# Editing an antibody Fv against a Caldibacillus debilis regulator

The binder covers a largely helical surface on a putative transcriptional regulator from Caldibacillus debilis. Arginines and glutamates flank a stretch of small and hydrophobic residues, with more arginines in an adjoining loop.

Target: MGMGSRLRALRKENGWTIEITAQKLKLGISTYAGYEEERRTPSVPVLIKLSQLFGVSTDYLLGLTKERDIKRLEYDVSLYLTKSGLHWDGVPLTEEELRPIRNVLKLIAERKSRHL

Starting Fv: VH: EVQLQESGPSLVKPSQTLSLTCSVTGDSITKRLWSWIRKFPGNKLEYMGYISYDGSASYHPSLKSRISITRDTSKNQYYLQLNSVTTEDTATYYCASFDGDVWGAGTTVTVSS VL: DIVLTQSPATLSVTPGDSVSLSCRASQSVDDELHWYQQKSHESPRLLIKYANELESGIPSRFSGSGSGTDFTLSINSVETEDFGMYFCQQSGYNPSTFGGGTKLEIK

The predicted pose of the binder on its target:
């Protein structure tokens, strides 16, 4: 199964037409249709756009993996650190141990969001 | 080799419906996107629309209220239906692949009372 | 709708001449511009796709260039079978549109 078939399946899953999908990618209609028909090959920048739009890895699009959901490989630490049952290398962590860690991570994230 | 052939009436009266068939040989119509294009007297070409893999169609906005593009995968054919025709719809009608690499021979349709 | 303006309307040449045909879009169509040839009583024939990609089976004397709004079809050393109509088409925006054509005729 080629990249064109994977793109078509991802588009249909979202309920999008070829025209709408091209608009979302800021591509011409015939260019996007060409990717699905495998008459054109996406450039690296376009491949990144496709990955971002469909929420899948570039490796999945290229057929290097069957795992589709790359978002689950990007963990939001803030969500995990507030959950019960957290552990490090099999060692459970307490709220008293986690609170200062969360505070440090919040400070780091605030500095990056403010541009510094 | 993929080949396309238009068929249908050469004369249609105003206010009636123009119905054309494109017969595709040499490959399955489910493998590609397929278009209808027409050429008016005076050499003006107009892209009318296309049919997609799932049978849905996209149309020229000016035709959207009166055009229909459909298919029959068992006959390997796709169709143009244009309602409420006027003399301004007199043209040569082509079926073609969406990419434009394969065209039918064209069929001339005259709309006249 | 995106208007494609082709010039000149008619180009009279002798076989062996090299020529250029112009297509200008009313707004950018990036590389979504295609060139067709149509001879009398024939269907259109795709020559160049995506501004500069030669279609399989088309002689190498045909070439395309340009992007955005200004596009050129070039024919190096016109042959007798090249006379006829030439159309540009944009496929980036709905509706897809064609230029008014350039007639290439024998001088």
């Amino acid at each position: 199964m080629g990249m064109g078939s994977r793109l078509r399946a991802l588009r249909k899953e979202n309920g999008w037409t070829i025209e709408i999908t091209a608009q979302k990618l800021k591509l011409g209609i015939s260019t996007y249709a060409g990717y699905e028909e495998e008459r054109r090959t996406p450039s690296v920048p376009v491949l990144i756009k496709l990955s971002q739009l469909f929420g899948v890895s570039t490796d999945y699009l290229l057929g290097l993996t069957k795992e589709r959901d790359i978002k689950r490989l990007e963990y939001d630490v803030s969500l995990y650190l507030t959950k019960s049952g957290l552990h490090w290398d099999g060692v459970p962590l307490t709220e008293e141990e986690l609170r200062p860690i969360r505070n440090v991570l919040k400070l780091i994230a605030e500095r990056k969001s403010r541009h510094l | 080799e993929v080949q396309l052939q238009e068929s249908g009436p050469s004369l249609v009266k105003p206010s009636q419906t123009l119905s054309l068939t494109c017969s595709v040989t040499g490959d399955s119509i489910t493998k590609r996107l397929w278009s209808w294009i027409r050429k008016f007297p005076g050499n003006k070409l107009e892209y009318m629309g296309y049919i997609s893999y799932d049978g849905s169609a996209s149309y020229h906005p000016s035709l959207k209220s009166r055009i229909s593009i459909t298919r029959d995968t068992s006959k390997n054919q796709y169709y143009l239906q244009l309602n409420s025709v006027t003399t301004e719809d007199t043209a040569t009608y082509y079926c073609a692949s969406f990419d434009g690499d394969v065209w039918g021979a064209g069929t001339t349709v005259t709309v006249s009372s | 709708d995106i208007v494609l303006t082709q010039s000149p309307a008619t180009l009279s040449v002798t076989p062996g001449d090299s020529v250029s045909l112009s297509c200008r879009a009313s707004q950018s169509v990036d590389d979504e511009l295609h060139w067709y040839q149509q001879k009398s009583h024939e269907s259109p024939r795709l020559l160049i796709k995506y501004a500069n990609e030669l279609e399989s089976g088309i002689p190498s004397r045909f070439s395309g260039s340009g992007s955005g709004t200004d596009f050129t079809l070039s024919i190096n050393s016109v042959e007798t079978e090249d006379f006829g109509m030439y159309f540009c088409q944009q496929s980036g925006y709905n509706p897809s549109t064609f230029g008014g054509g350039t007639k290439l005729e024998i001088k």

All structures and binding changes here come from computation, with nothing measured at the bench. Numbering is sequential along each chain; binder residues are labelled VH or VL.

## VL S91L

VL Ser91, in CDR-L3, hydrogen-bonds to target Ser30 through backbone and side chain. Predicted affinity for the S91L variant stays about the same. Leucine trades those bonds for packing on Ser30, which may compensate. The starting Fv remains the working design.

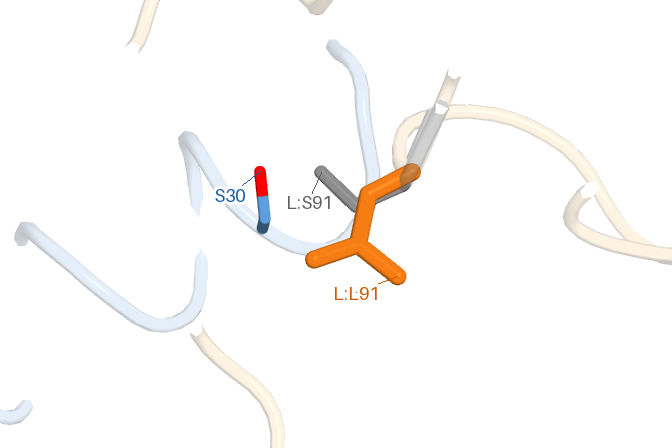
VL S91L (old side chain gray, new orange) beside target Ser30 (blue). Dashes in these pictures mark polar contacts in a single prediction; the text follows the consensus of the predictions, so the two can differ.

## VL S91R

Arginine replaces the same serine facing target Ser30. When S91R is introduced, modelled binding holds steady. VL Arg91 keeps both kinds of hydrogen bond and packs on Ser30, suggesting room for a long side chain but little reward. Serine stays.

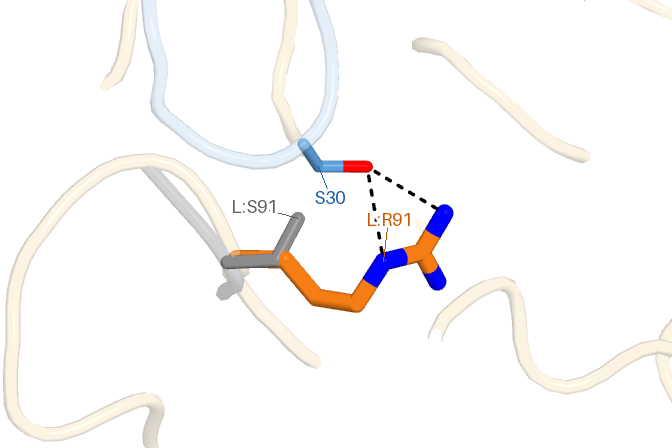
VL S91R beside target Ser30.

## VL Y50I

VL Tyr50, in CDR-L2, hydrogen-bonds to the backbone of target Ser30 and packs on Ser30 and Arg40. With Y50I installed, the Fv is predicted to be an inferior binder. No reliable pose emerges, though isoleucine's lack of a ring and hydroxyl is a plausible cause. Tyrosine stays.

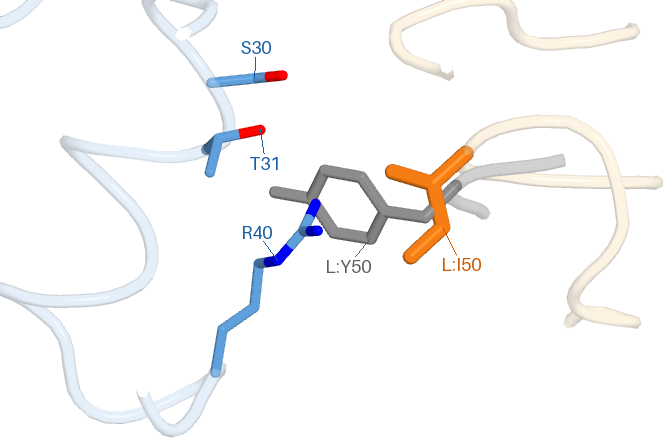
VL Y50I with target Ser30, Thr31 and Arg40.

## VL S91D

This edit puts an acid where VL Ser91 bonds to target Ser30. In silico, S91D should lower affinity. The complex is too uncertain to read, but a negative charge near VL Glu32, which also contacts Ser30, may be unfavorable. The edit is dropped.

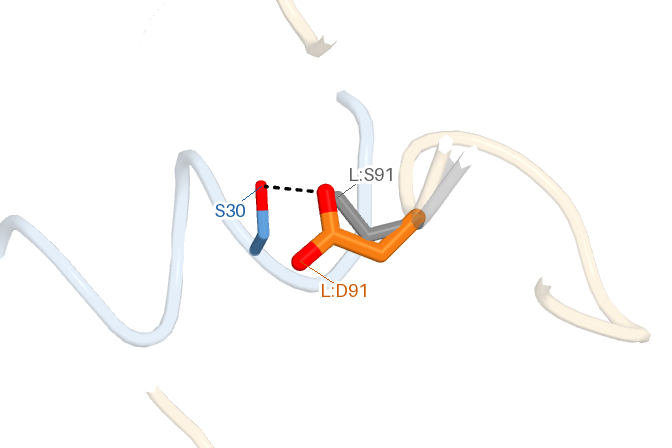
VL S91D beside target Ser30.

## VH S52D

VH Ser52, in CDR-H2, only grazes target Ile18. S52D reinforces the predicted interaction. Aspartate forms a salt bridge with target Arg11 and packs on Ile18, probably helping by reaching a surface that serine hardly engages. S52D enters the working design.

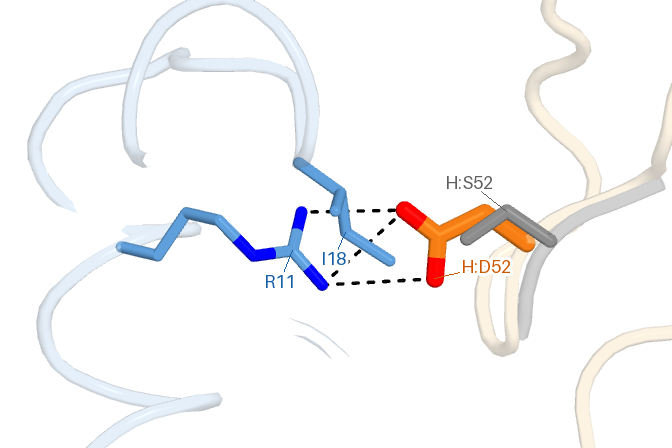
VH S52D with target Arg11 and Ile18.

## VL S91L again

Leucine again replaces the serine bonded to target Ser30, now alongside VH Asp52. Predicted affinity is essentially unchanged. This time the backbone bond survives, and packing on Ser30 replaces the side-chain bond, so the hydroxyl seems dispensable. The edit is set aside.

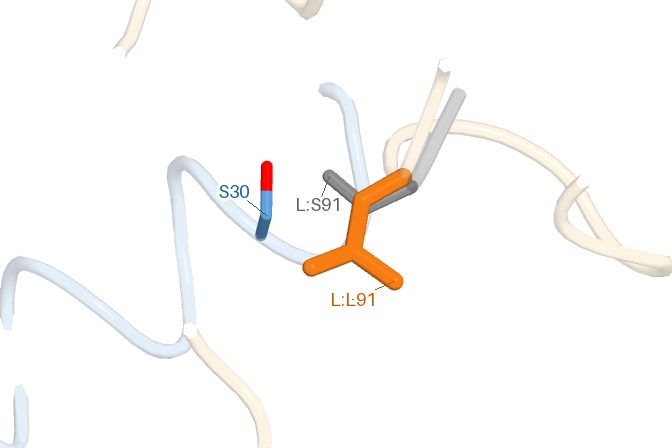
VL S91L beside target Ser30.

## VH D99L

VH Asp99, in CDR-H3, packs on and salt-bridges target Arg39 but lies near the like charge of target Glu37. When D99L enters the working design, modelled binding improves greatly. Leucine packs on target Ser30, Ala33, Gly34, Glu37 and Arg39. VH Arg32 now contacts Glu37, and the VH Lys31 backbone bonds to target Arg8.

Covering this patch of small residues and relieving repulsion probably outweigh the lost salt bridge. D99L is carried forward.

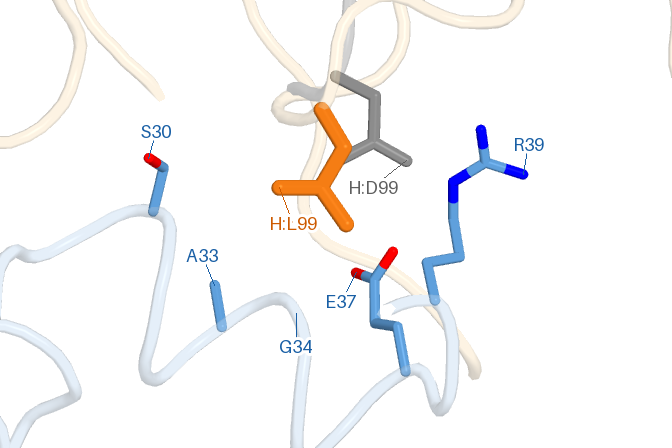
VH D99L with target Ser30, Ala33, Gly34, Glu37 and Arg39.

## VH D101P

VH Asp101, in CDR-H3, also packs on and salt-bridges target Arg39. With D101P installed, the Fv is expected to be a weaker binder. Proline keeps only the packing, while VH Arg32 loses its salt bridge to target Glu37 and VH Lys31 its bond to Arg8. Lost charge pairing and a constrained loop could both contribute. Aspartate stays.

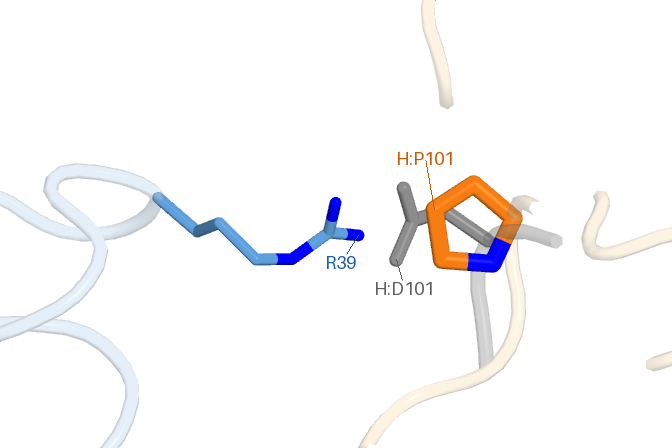
VH D101P beside target Arg39.

## VL Y50S

VL Tyr50 now packs on target Thr31 as well as Ser30 and Arg40, and still bonds to the Ser30 backbone. In silico, Y50S should lower affinity sharply. Serine manages only a hydrogen bond to Arg40, and VL Asp31 loses its salt bridge there. A hydroxyl without the ring's reach and surface seems insufficient. The edit is dropped.

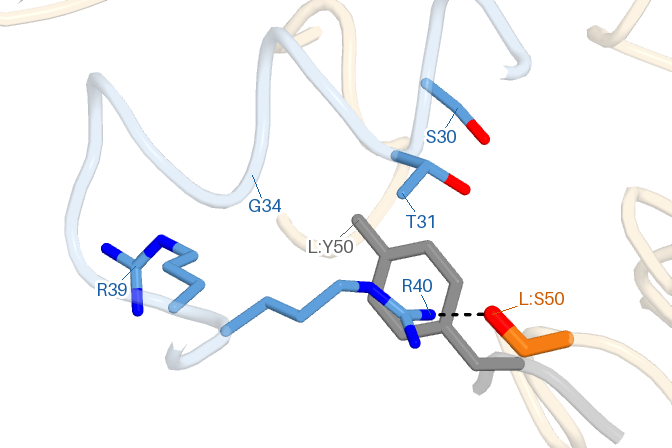
VL Y50S with target Ser30, Thr31, Gly34, Arg39 and Arg40.

## VL G92M

VL Gly92, in CDR-L3, makes a backbone-to-backbone hydrogen bond with target Ile29. G92M undermines the modelled interaction. Methionine packs on target Leu27 and Gly28, and the Ile29 bond shifts to VL Ser91. Glycine may allow a closer fit between the backbones, and it is retained.

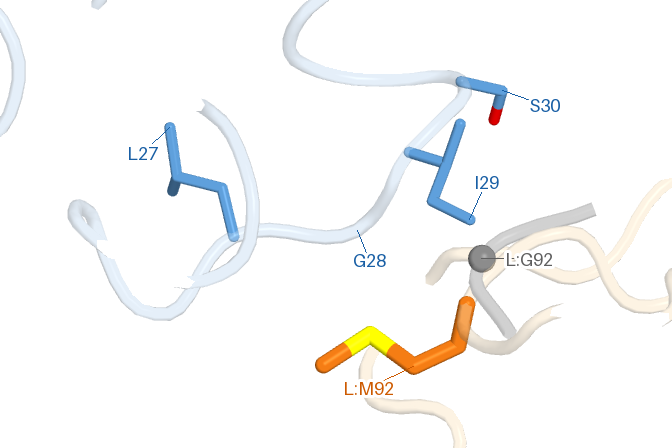
VL G92M with target Leu27, Gly28, Ile29 and Ser30.

## VL Y50H

A smaller ring replaces VL Tyr50 against target Ser30, Thr31 and Arg40. Predicted affinity for the Y50H variant goes down. Histidine keeps that packing and bonds to Arg40, but misses the Ser30 backbone; VL Ser91 and Gly92 also lose their backbone bonds to the target. An aromatic ring alone appears inadequate, and tyrosine stays.

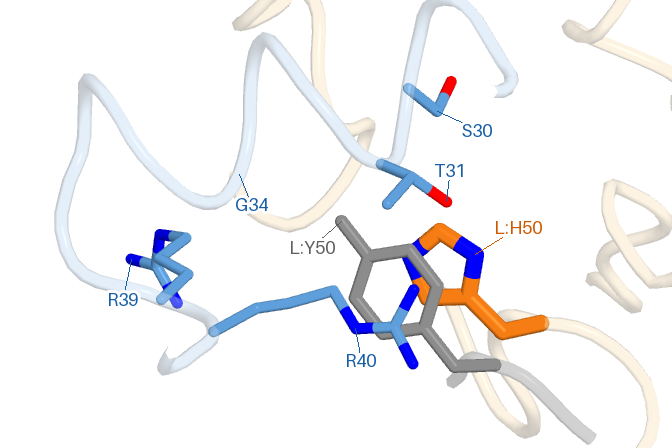
VL Y50H with target Ser30, Thr31, Gly34, Arg39 and Arg40.

## VL S91Y

Tyrosine replaces VL Ser91 at its hydrogen bonds with target Ser30. When S91Y is introduced, computed binding holds about level. VL Tyr91 packs on and makes backbone bonds with target Ile29 and Ser30, but VH Phe98 loses its packing on both. The changes may cancel, and the edit is set aside.

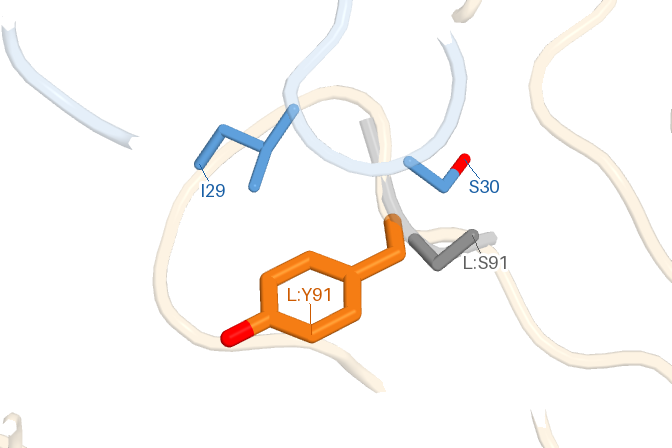
VL S91Y with target Ile29 and Ser30.

## VH D52Q

VH Asp52 salt-bridges target Arg11. With D52Q installed, the Fv is predicted to be an equivalent binder. Glutamine bonds to the backbone of target Ile18, while VH Tyr53 gains packing on Arg11 and Ile18. A polar contact here may matter more than charge itself. Aspartate stays.

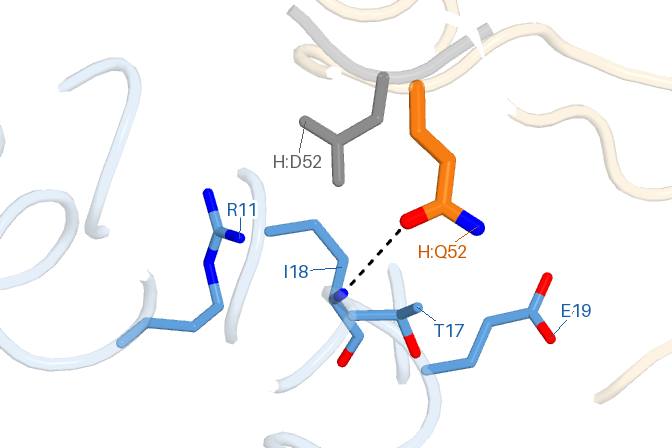
VH D52Q with target Arg11, Thr17, Ile18 and Glu19.

## VL K49Q

VL Lys49, a framework residue, sits near the like charge of target Arg39. In silico, K49Q should not appreciably alter affinity. Glutamine hydrogen-bonds to Arg39, but VH Leu99 loses packing on target Gly34 and VL Tyr50 on Thr31, perhaps offsetting the benefit. Lysine stays.

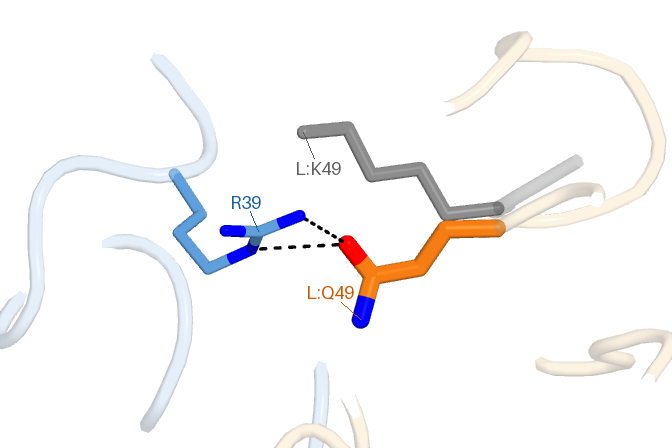
VL K49Q beside target Arg39.

## VL E53D

VL Glu53, in CDR-L2, salt-bridges target Arg40. E53D leaves the predicted interaction largely undisturbed. The shorter acid makes no consistent target contact, so this bridge seems expendable, possibly because VL Asp31 also pairs with Arg40. The edit is not kept.

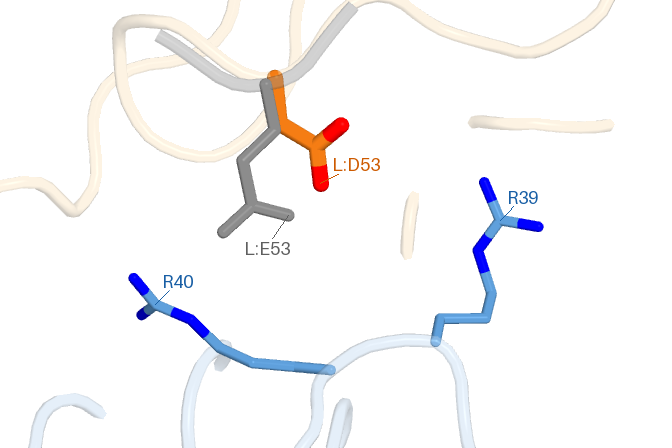
VL E53D with target Arg39 and Arg40.

## VH T30E

VH Thr30, in CDR-H1, brushes target Arg8. Predicted affinity for the T30E variant stays much the same. Glutamate likewise only skims Arg8, probably sitting too far out to pair with it. Threonine stays.

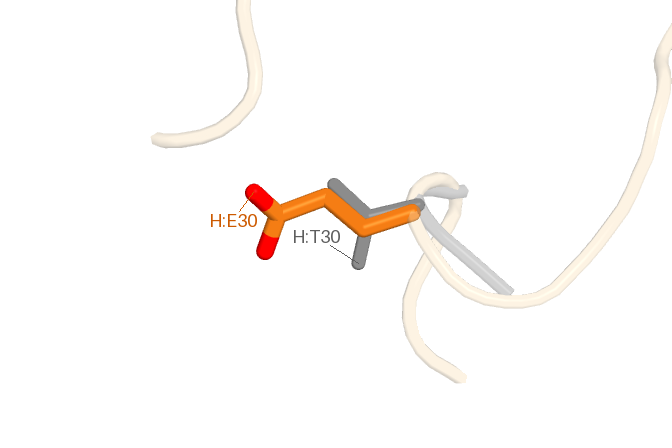
VH T30E, with no target residue close enough to draw.

## VL Y50R

Arginine replaces VL Tyr50 at its contacts with target Ser30, Thr31 and Arg40. When Y50R enters the working design, modelled binding declines. VL Arg50 packs on Thr31 and Arg40 but loses Ser30 and brings a like charge near Arg40; both probably cost affinity. The edit is dropped.

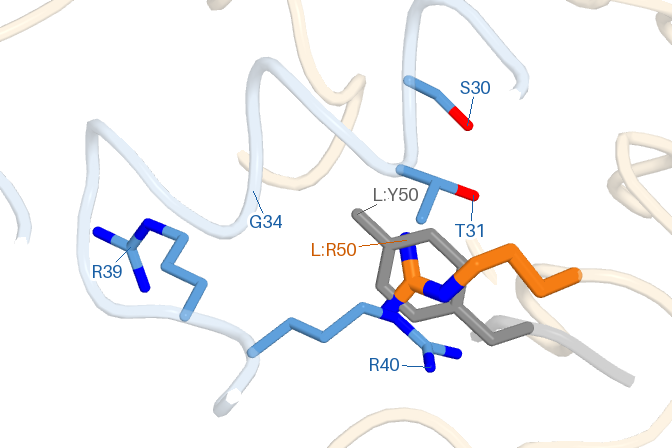
VL Y50R with target Ser30, Thr31, Gly34, Arg39 and Arg40.

## VL E32D

VL Glu32, in CDR-L1, packs on target Gly28 and Thr31 and hydrogen-bonds to Ser30 and Thr31, including the Thr31 backbone. With E32D installed, the Fv is predicted to be a superior binder. Aspartate bonds to backbone and side chain of both Ser30 and Thr31 and packs on Ser30, while VL Ser91 gives up its side-chain bond. The shorter carboxylate likely fits these donors more snugly. E32D is kept.

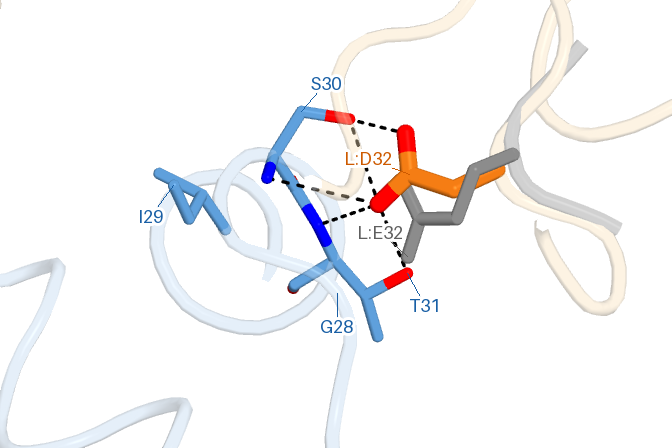
VL E32D with target Gly28, Ile29, Ser30 and Thr31.

## What the target wants

The best design carries VH S52D/D99L and VL E32D. Its interface is confidently modelled, and its predicted binding is far better than the starting Fv's.

Final Fv: VH: EVQLQESGPSLVKPSQTLSLTCSVTGDSITKRLWSWIRKFPGNKLEYMGYIDYDGSASYHPSLKSRISITRDTSKNQYYLQLNSVTTEDTATYYCASFLGDVWGAGTTVTVSS VL: DIVLTQSPATLSVTPGDSVSLSCRASQSVDDDLHWYQQKSHESPRLLIKYANELESGIPSRFSGSGSGTDFTLSINSVETEDFGMYFCQQSGYNPSTFGGGTKLEIK

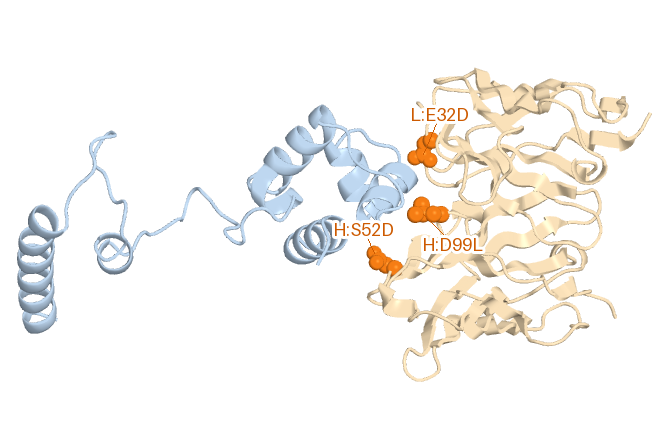
The final complex, with the target pale blue, the binder pale orange and the edited side chains as orange spheres.

The predictions favor a hydrophobic side chain, leucine, at VH 99, joining VH Phe98 over target Ser30 and Ala33. Around target Ile29 to Thr31, they favor a short acid at VL 32, glycine at VL 92 and tyrosine at VL 50, which pairs ring packing with a bond to the Ser30 backbone. For the flanks, they favor aspartate at VH 101 against target Arg39, and aspartate or glutamine at VH 52 near target Arg11 and Ile18.

They disfavor an acid at VH 99 or VL 91, proline at VH 101, methionine at VL 92 and every replacement tried for VL Tyr50. VL 91 tolerates leucine, arginine and tyrosine, and the edits at VH 30, VL 49 and VL 53 make little predicted difference.